# A nanobody against a Geothrix heavy-metal-associated domain

A glycine just past the end of a helix marked the site on this target, the heavy-metal-associated domain-containing protein from Geothrix. With no side chain, it left its backbone exposed beside a surface rich in alanine and leucine. The binder was a 121-residue nanobody.

Target sequence: MSSSITLSVPTMTCGHCVSTIRKALLGLGLAEARIDLKAKEVRIAAPASAVPGVLAALSAEGYPATTL

Starting nanobody: EVQLVESGGGTVQPGGSLRLSCEVSGTSILILRAGWDRQAPGKQRELVATIYIIGKIEYADSVKGRFAISRDKDKNTVYLEMNNLKPEDTAVYYCDVLTFDLRTRSAEHSWGQGTQVTVSS

Here is the predicted structure of the unmutated complex.
């Protein structure tokens, strides 16, 4: 069972950032993720148990994130 | 660093079954994605099955309905149950994992040494 989870990604400031974040999320199976550059937010469908791993993967790419 | 221990290969007749195992060693690691690739003689390595940290599973079309990937969270072990095996499944199967080390905050992509699966009459 997945839930909709919104992540704040304050360092996502440009289109290149969006591309990098999308590639990282694809590597986690999150092809349907929605990335909102203006809001600096990423919305994903994932079980809560997976969230620490998603945050870890984004942090490894230089995009530390927090859940909202 | 992460170490992988693969097992479970062997020789079976067409229609037979095998279960491959891949134990991922290490403390303070997360498996972000794990799966199996295979390479038959003279062919390019191909992705067979993947299980993602979010629980999503993907299979190559050629193995759908016959192979099942799963993971044992308690043992950091990934399994590939292979049923109704065919001669074209003959290959070396490699465990293929992406891990994150919680201490060093870094990701690592690792492959095993491979295990032979032979399907012959």
């Amino acid at each position: 069972m997945s839930s909709s989870i919104t992540l704040s990604v304050p360092t996502m400031t440009c289109g290149h950032c969006v591309s990098t974040i999308r590639k990282a999320l694809l590597g986690l199976g999150l092809a349907e993720a929605r990335i909102d550059l203006k809001a600096k937010e990423v919305r994903i469908a994932a079980p809560a148990s997976a969230v620490p791993g998603v945050l870890a993967a984004l942090s490894a790419e230089g995009y530390p994130a927090t859940t909202l | 660093e992460v170490q992988l221990v693969e097992s479970g290969g062997g020789t079976v007749q067409p229609g037979g079954s095998l279960r491959l195992s891949c134990e991922v060693s290490g403390t303070s690691i997360l498996i972000l994605r794990a799966g199996w690739d295979r390479q038959a003689p003279g062919k390019q390595r191909e992705l067979v099955a993947t299980i993602y940290i979010i629980g999503k599973i993907e299979y190559a079309d050629s193995v759908k309905g016959r192979f099942a990937i799963s993971r044992d969270k308690d043992k950091n072990t990934v399994y590939l149950e292979m049923n109704n095996l065919k001669p074209e499944d003959t290959a070396v199967y490699y465990c293929d994992v992406l891990t994150f080390d919680l201490r060093t905050r870094s990701a690592e992509h690792s492959w095993g040494q491979g295990t032979q699966v032979t399907v012959s009459s």

All structures and binding outcomes here were computed, with no affinity measurements behind them. Residues are numbered sequentially along each chain, not by an antibody scheme. Every swap was in the binder, and each mutant was built on the running best, initially the starting nanobody.

## Leu30Gly, Ile54Thr and Ser106Thr

In the binder, Leu30 of CDR1 grazed target Pro52 and Gly53, Ile54 of CDR2 rested on target Gly29 and Leu30, and Ser106 of CDR3 had no steady partner. With these swaps, predicted binding deteriorated versus the running best. No reliable pose emerged. A smaller, polar threonine may have suited the nonpolar loop poorly, though the swaps could not be separated.

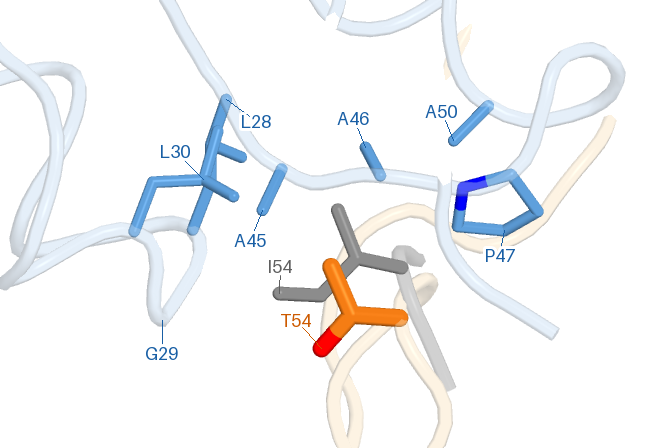
Ile54Thr near target Gly29, Leu30 and Pro47, with the old side chain gray, the new one orange and target residues blue. These views use one predicted model apiece and draw its polar contacts as dashes; the text counts only contacts that most of the models share.

## Arg33Pro, Ile53Val and Phe100Gln

Arg33 hydrogen-bonded to the backbone of target Gly27, Ile53 touched target Ala50, and Phe100 lay over target Ala56 and Ala60. Given these swaps, the nanobody was expected to bind far worse. Its placement became uncertain. Proline cannot donate a hydrogen bond, and the other swaps removed nonpolar surface, so any of them could have contributed.

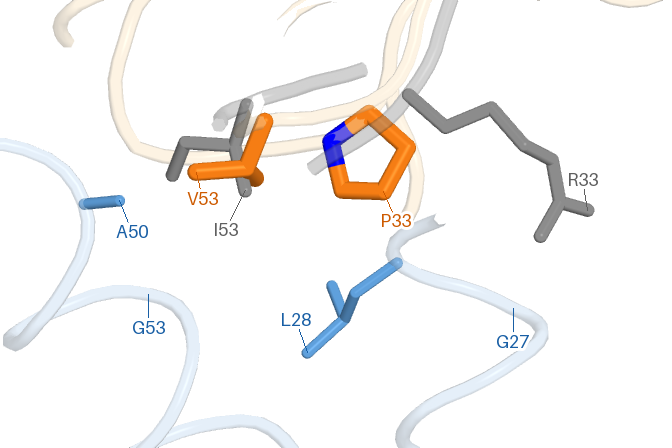
Ile53Val and Arg33Pro beside target Gly27, Leu28, Ala50 and Gly53.

## Leu30Phe, Leu32Tyr and Ile54Tyr

Binder Leu30 lay at the interface's edge, Leu32 met target Leu28 and Gly53, and Ile54 covered target Gly29 and Leu30. In this mutant, predicted binding was diminished. No dependable complex formed, perhaps because this shallow surface could not accommodate all the added rings.

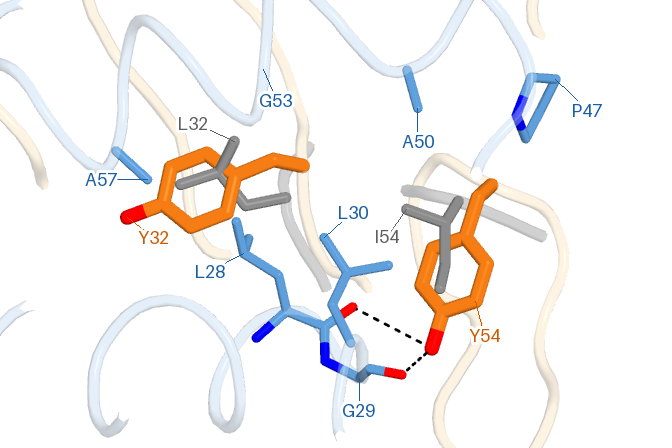
Ile54Tyr and Leu32Tyr with target Leu28, Gly29, Leu30 and Gly53.

## Lys56His, Phe100Leu and Arg105His

Lys56 leaned on target Gly29, Phe100 covered target Ala56 and Ala60, and Arg105 brushed target Ser59. Predicted affinity was similar to that of the running best, which stayed in place.

Leu100 kept both alanines and His105 reached target Ala60, while His56 had no steady contact. Binder Ile53 traded target Ala50 for Leu28 and Gly53, and binder Leu30 replaced Leu32 against target Gly53. Gains and losses may have cancelled.

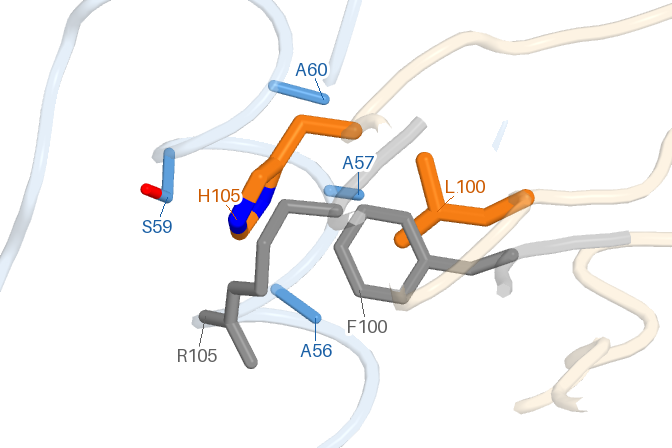
Phe100Leu and Arg105His near target Ala56, Ser59 and Ala60.

## Tyr52Ser, Ile54Trp and Lys56Trp

These CDR2 residues all met target Gly29, with Tyr52 also spanning target Gly27 and Leu28, and Ile54 reaching target Leu30. Modelled binding deteriorated, and no trustworthy pose was found. Losing the tyrosine ring or crowding the loop with tryptophans could each explain this.

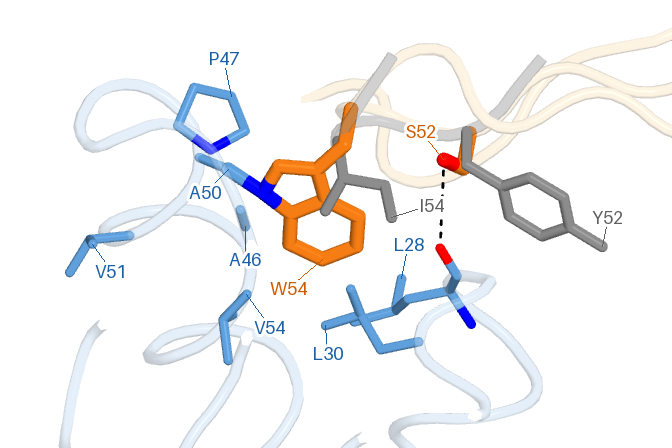
Ile54Trp and Tyr52Ser near target Leu28, Leu30, Pro47 and Ala50.

## Leu30Ile, Arg33Met and Tyr52Asn

Binder Leu30 skimmed target Pro52 and Gly53, Arg33 bonded to the backbone of target Gly27, and Tyr52 lay along target Gly27 to Gly29. So altered, the nanobody was predicted to bind worse, without a settled position. Methionine could not keep the hydrogen bond, and asparagine probably covered less backbone than a ring.

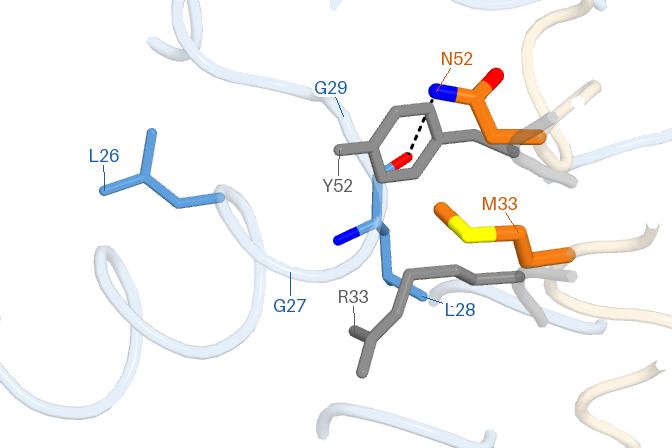
Tyr52Asn and Arg33Met beside target Leu26 to Gly29.

## Leu30Ile, Phe100Tyr and Arg105Lys

Binder Leu30 and Arg105 only grazed the target, near Gly53 and Ser59 respectively, while Phe100 sat on target Ala56 and Ala60. Predicted binding was enhanced, and this mutant became the running best.

Tyr100 held target Ala56, with Ala60 appearing among its partners in later comparisons. Ile30 and Lys105 had no steady contacts. All three swaps were conservative, and the contacts did not explain the gain.

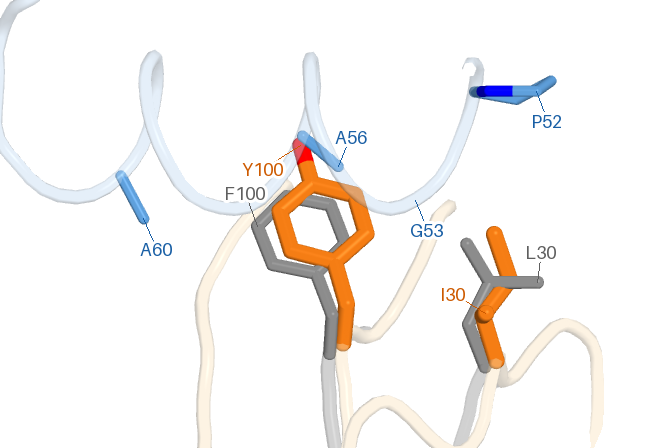
Phe100Tyr and Leu30Ile with target Pro52, Gly53, Ala56 and Ala60.

## Ile57Leu, Leu98Arg and Ser106Arg

None of these binder residues, Ile57 in CDR2 or Leu98 and Ser106 in CDR3, touched the target steadily. Computed affinity was higher, so all three swaps were carried forward.

The new side chains also lacked steady contacts. However, binder Leu32 gained target Ala57, and Arg33 lost its hydrogen bond to target Gly27. The benefit was possibly indirect, through loop positioning, and the bond was evidently dispensable here.

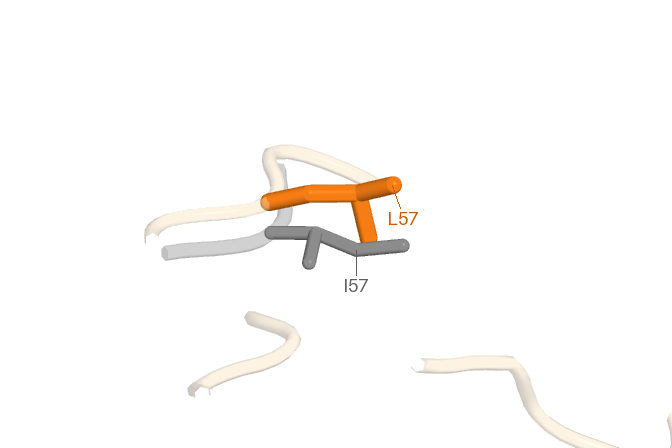
Ile57Leu, with no target residue close enough to be drawn.

## Leu32Met, Arg33Lys and Tyr100Asp

Leu32 now nestled against target Leu28 and Ala57, Arg33 just brushed target Gly27, and Tyr100 covered target Ala56 and Ala60. Predicted binding deteriorated sharply, leaving no credible pose. Aspartate was a natural suspect, since burying a charge against methyl groups is costly, but it was not tested alone.

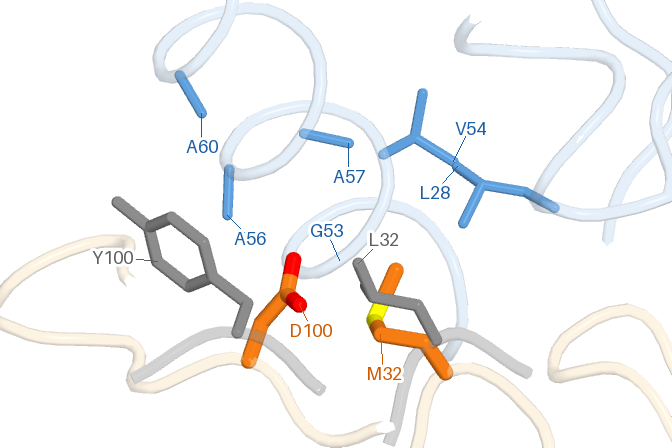
Leu32Met and Tyr100Asp near target Leu28, Ala56, Ala57 and Ala60.

## Ile54Leu

Ile54 rested on the target's loop at Gly29 and Leu30. Given leucine there, the nanobody was expected to bind far worse, and it could not be placed reliably. These side chains have the same size and similar hydrophobicity but branch at different carbons, so the loop probably needed isoleucine's particular shape.

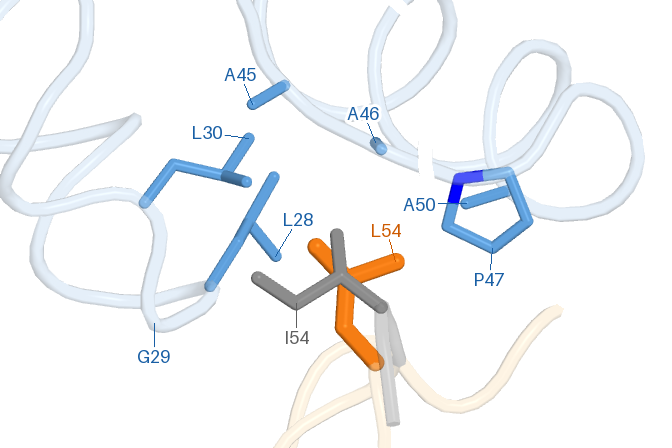
Ile54Leu among target Gly29, Leu30, Ala46 and Pro47.

## Tyr52Asp

Tyr52 stretched across target Gly27, Leu28 and Gly29. This mutant's predicted binding was greatly diminished, with no convincing pose. A flat ring can lie close against glycine backbone, whereas aspartate is short and might be repelled by carbonyl oxygens at the helix end. Lost coverage would also fit the serine and asparagine mutants.

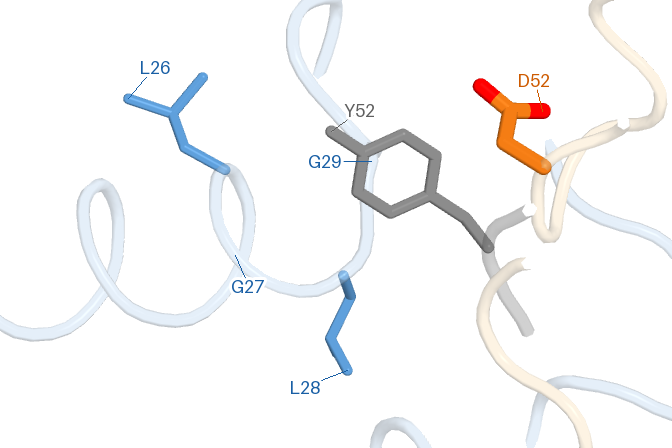
Tyr52Asp beside target Leu26 to Gly29.

## Ala107Ile

Ala107, in CDR3, made no steady contact with the target. With isoleucine, predicted affinity was far higher, and the mutant became the running best. Ile107 reached target Ala57 and Ala60, next to the patch under Tyr100. The larger side chain likely buried nonpolar helix surface that alanine was too short to reach.

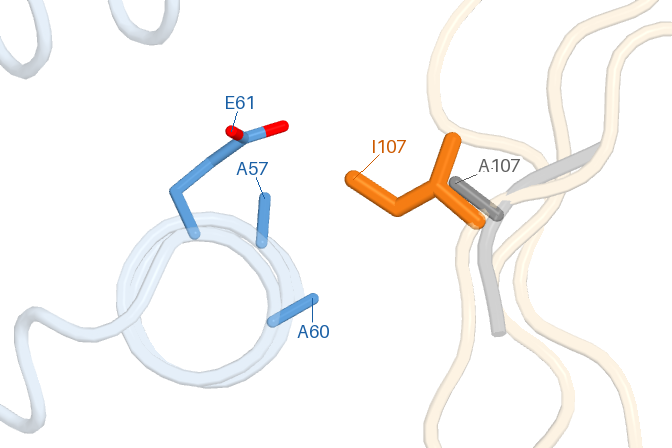
Ala107Ile facing target Ala57, Ala60 and Glu61.

## Arg33Ser, Tyr52Asn and Tyr100Met

Arg33 grazed target Gly27, Tyr52 covered target Gly27 to Gly29, and Tyr100 lay on target Ala56 and Ala60. Modelled binding deteriorated steeply, and the pose became uncertain. Removing rings from both ends of the interface may have cost too much packing.

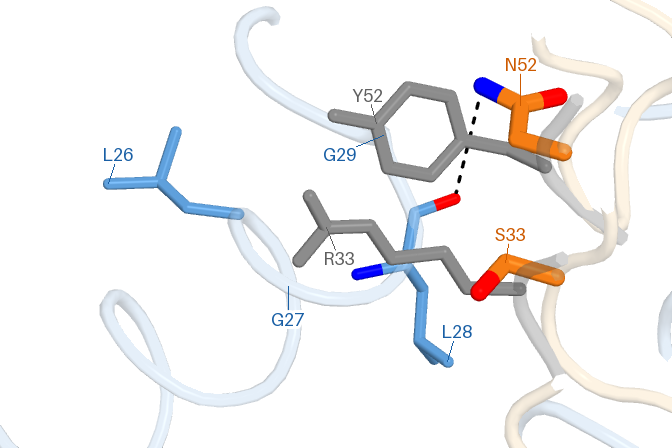
Tyr52Asn and Arg33Ser near target Leu26 to Gly29.

## Tyr52Asn, Tyr100Phe and Ile107Met

Tyr52 lay over target Gly27 to Gly29, while Tyr100 and Ile107 shared the target helix at Ala56, Ala57 and Ala60. With these swaps, the nanobody was predicted to bind far worse, and no reliable complex resulted. Phe100 had been compatible with the starting pose, so suspicion fell more on Asn52, though Met107 could not be cleared.

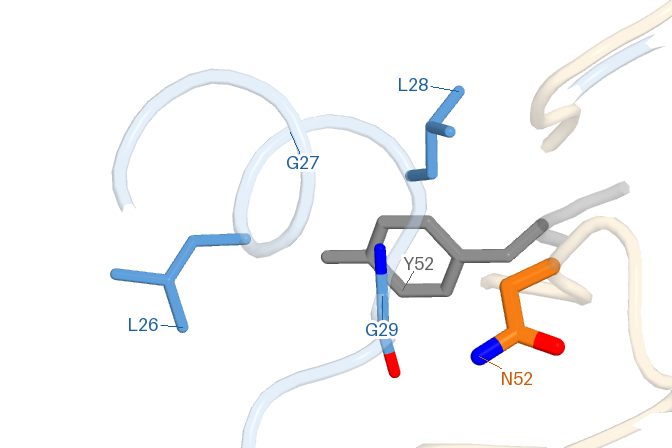
Tyr52Asn alongside target Leu26 to Gly29.

## Ile107Leu

Ile107 sat against target Ala57 and Ala60. Predicted binding was preserved, and the running best kept isoleucine. Leu107 retained target Ala60 and exchanged Ala57 for Glu61. This helix face apparently needed nonpolar bulk more than an exact shape, unlike the loop under binder Ile54.

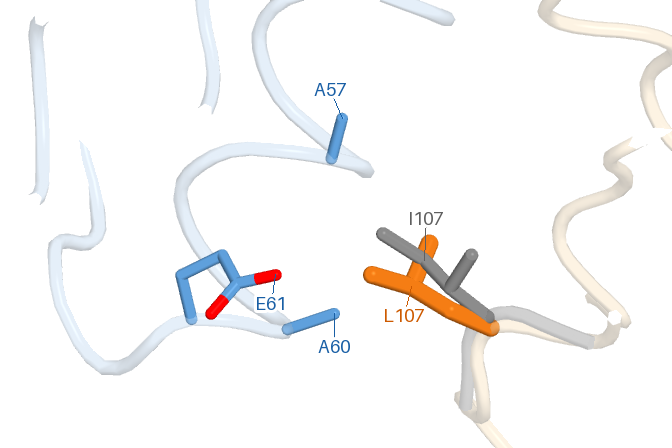
Ile107Leu near target Ala57, Ala60 and Glu61.

## Lys56Gln

Lys56 leaned on target Gly29. With glutamine, computed affinity was lower, and the swap was dropped. Gln56 still touched Gly29, but binder Ile54 lost a contact it had by then with target Pro47. CDR2 may have shifted slightly. Lysine did not seem indispensable, since histidine had been tolerated alongside other swaps.

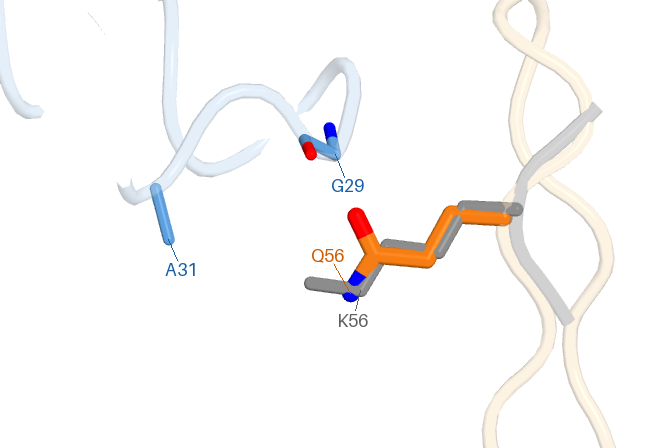
Lys56Gln beside target Gly29 and Ala31.

## The resulting nanobody

The overall best was the Ala107Ile mutant, which also carried Leu30Ile, Ile57Leu, Leu98Arg, Phe100Tyr, Arg105Lys and Ser106Arg. It was predicted to bind far better than the start, with a confidently modelled interface.

Final sequence: EVQLVESGGGTVQPGGSLRLSCEVSGTSIIILRAGWDRQAPGKQRELVATIYIIGKLEYADSVKGRFAISRDKDKNTVYLEMNNLKPEDTAVYYCDVRTYDLRTKRIEHSWGQGTQVTVSS

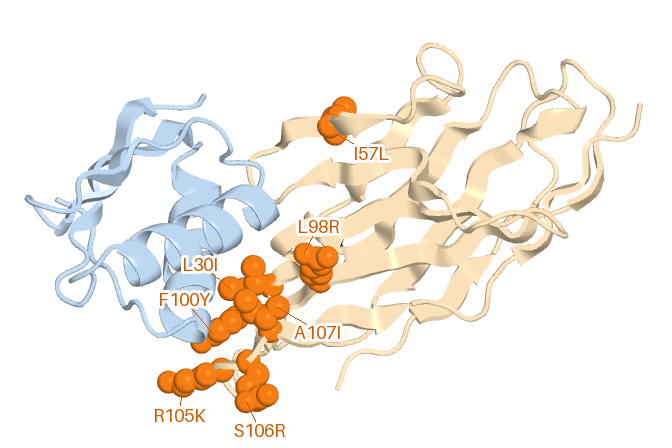
The whole final complex, with the target pale blue, the binder pale orange and side chains that differ from the start as orange spheres.

## What this target wants from a binder

The predictions favored close, largely nonpolar packing. At the target's glycine-rich turn, they favored the binder's Tyr52 ring over Gly27 to Gly29, Ile54 against Gly29, Leu30 and Pro47, and Lys56 beside Gly29. In the middle, aliphatic binder residues Ile30, Leu32 and Ile53 converged on target Gly53, with Leu32 and Ile53 also meeting target Leu28.

Along the target's Ala56, Ala57 and Ala60, the predictions favored tyrosine at binder position 100, where phenylalanine and leucine also packed, and isoleucine or leucine at 107. The Arg33 hydrogen bond was not required.

Single swaps argued against aspartate at binder position 52, leucine at 54, glutamine at 56 and a return to alanine at 107. Combined swaps suggested, less firmly, avoiding other small polar residues at 52, bulky rings at 32 or 54, and glutamine or aspartate at 100.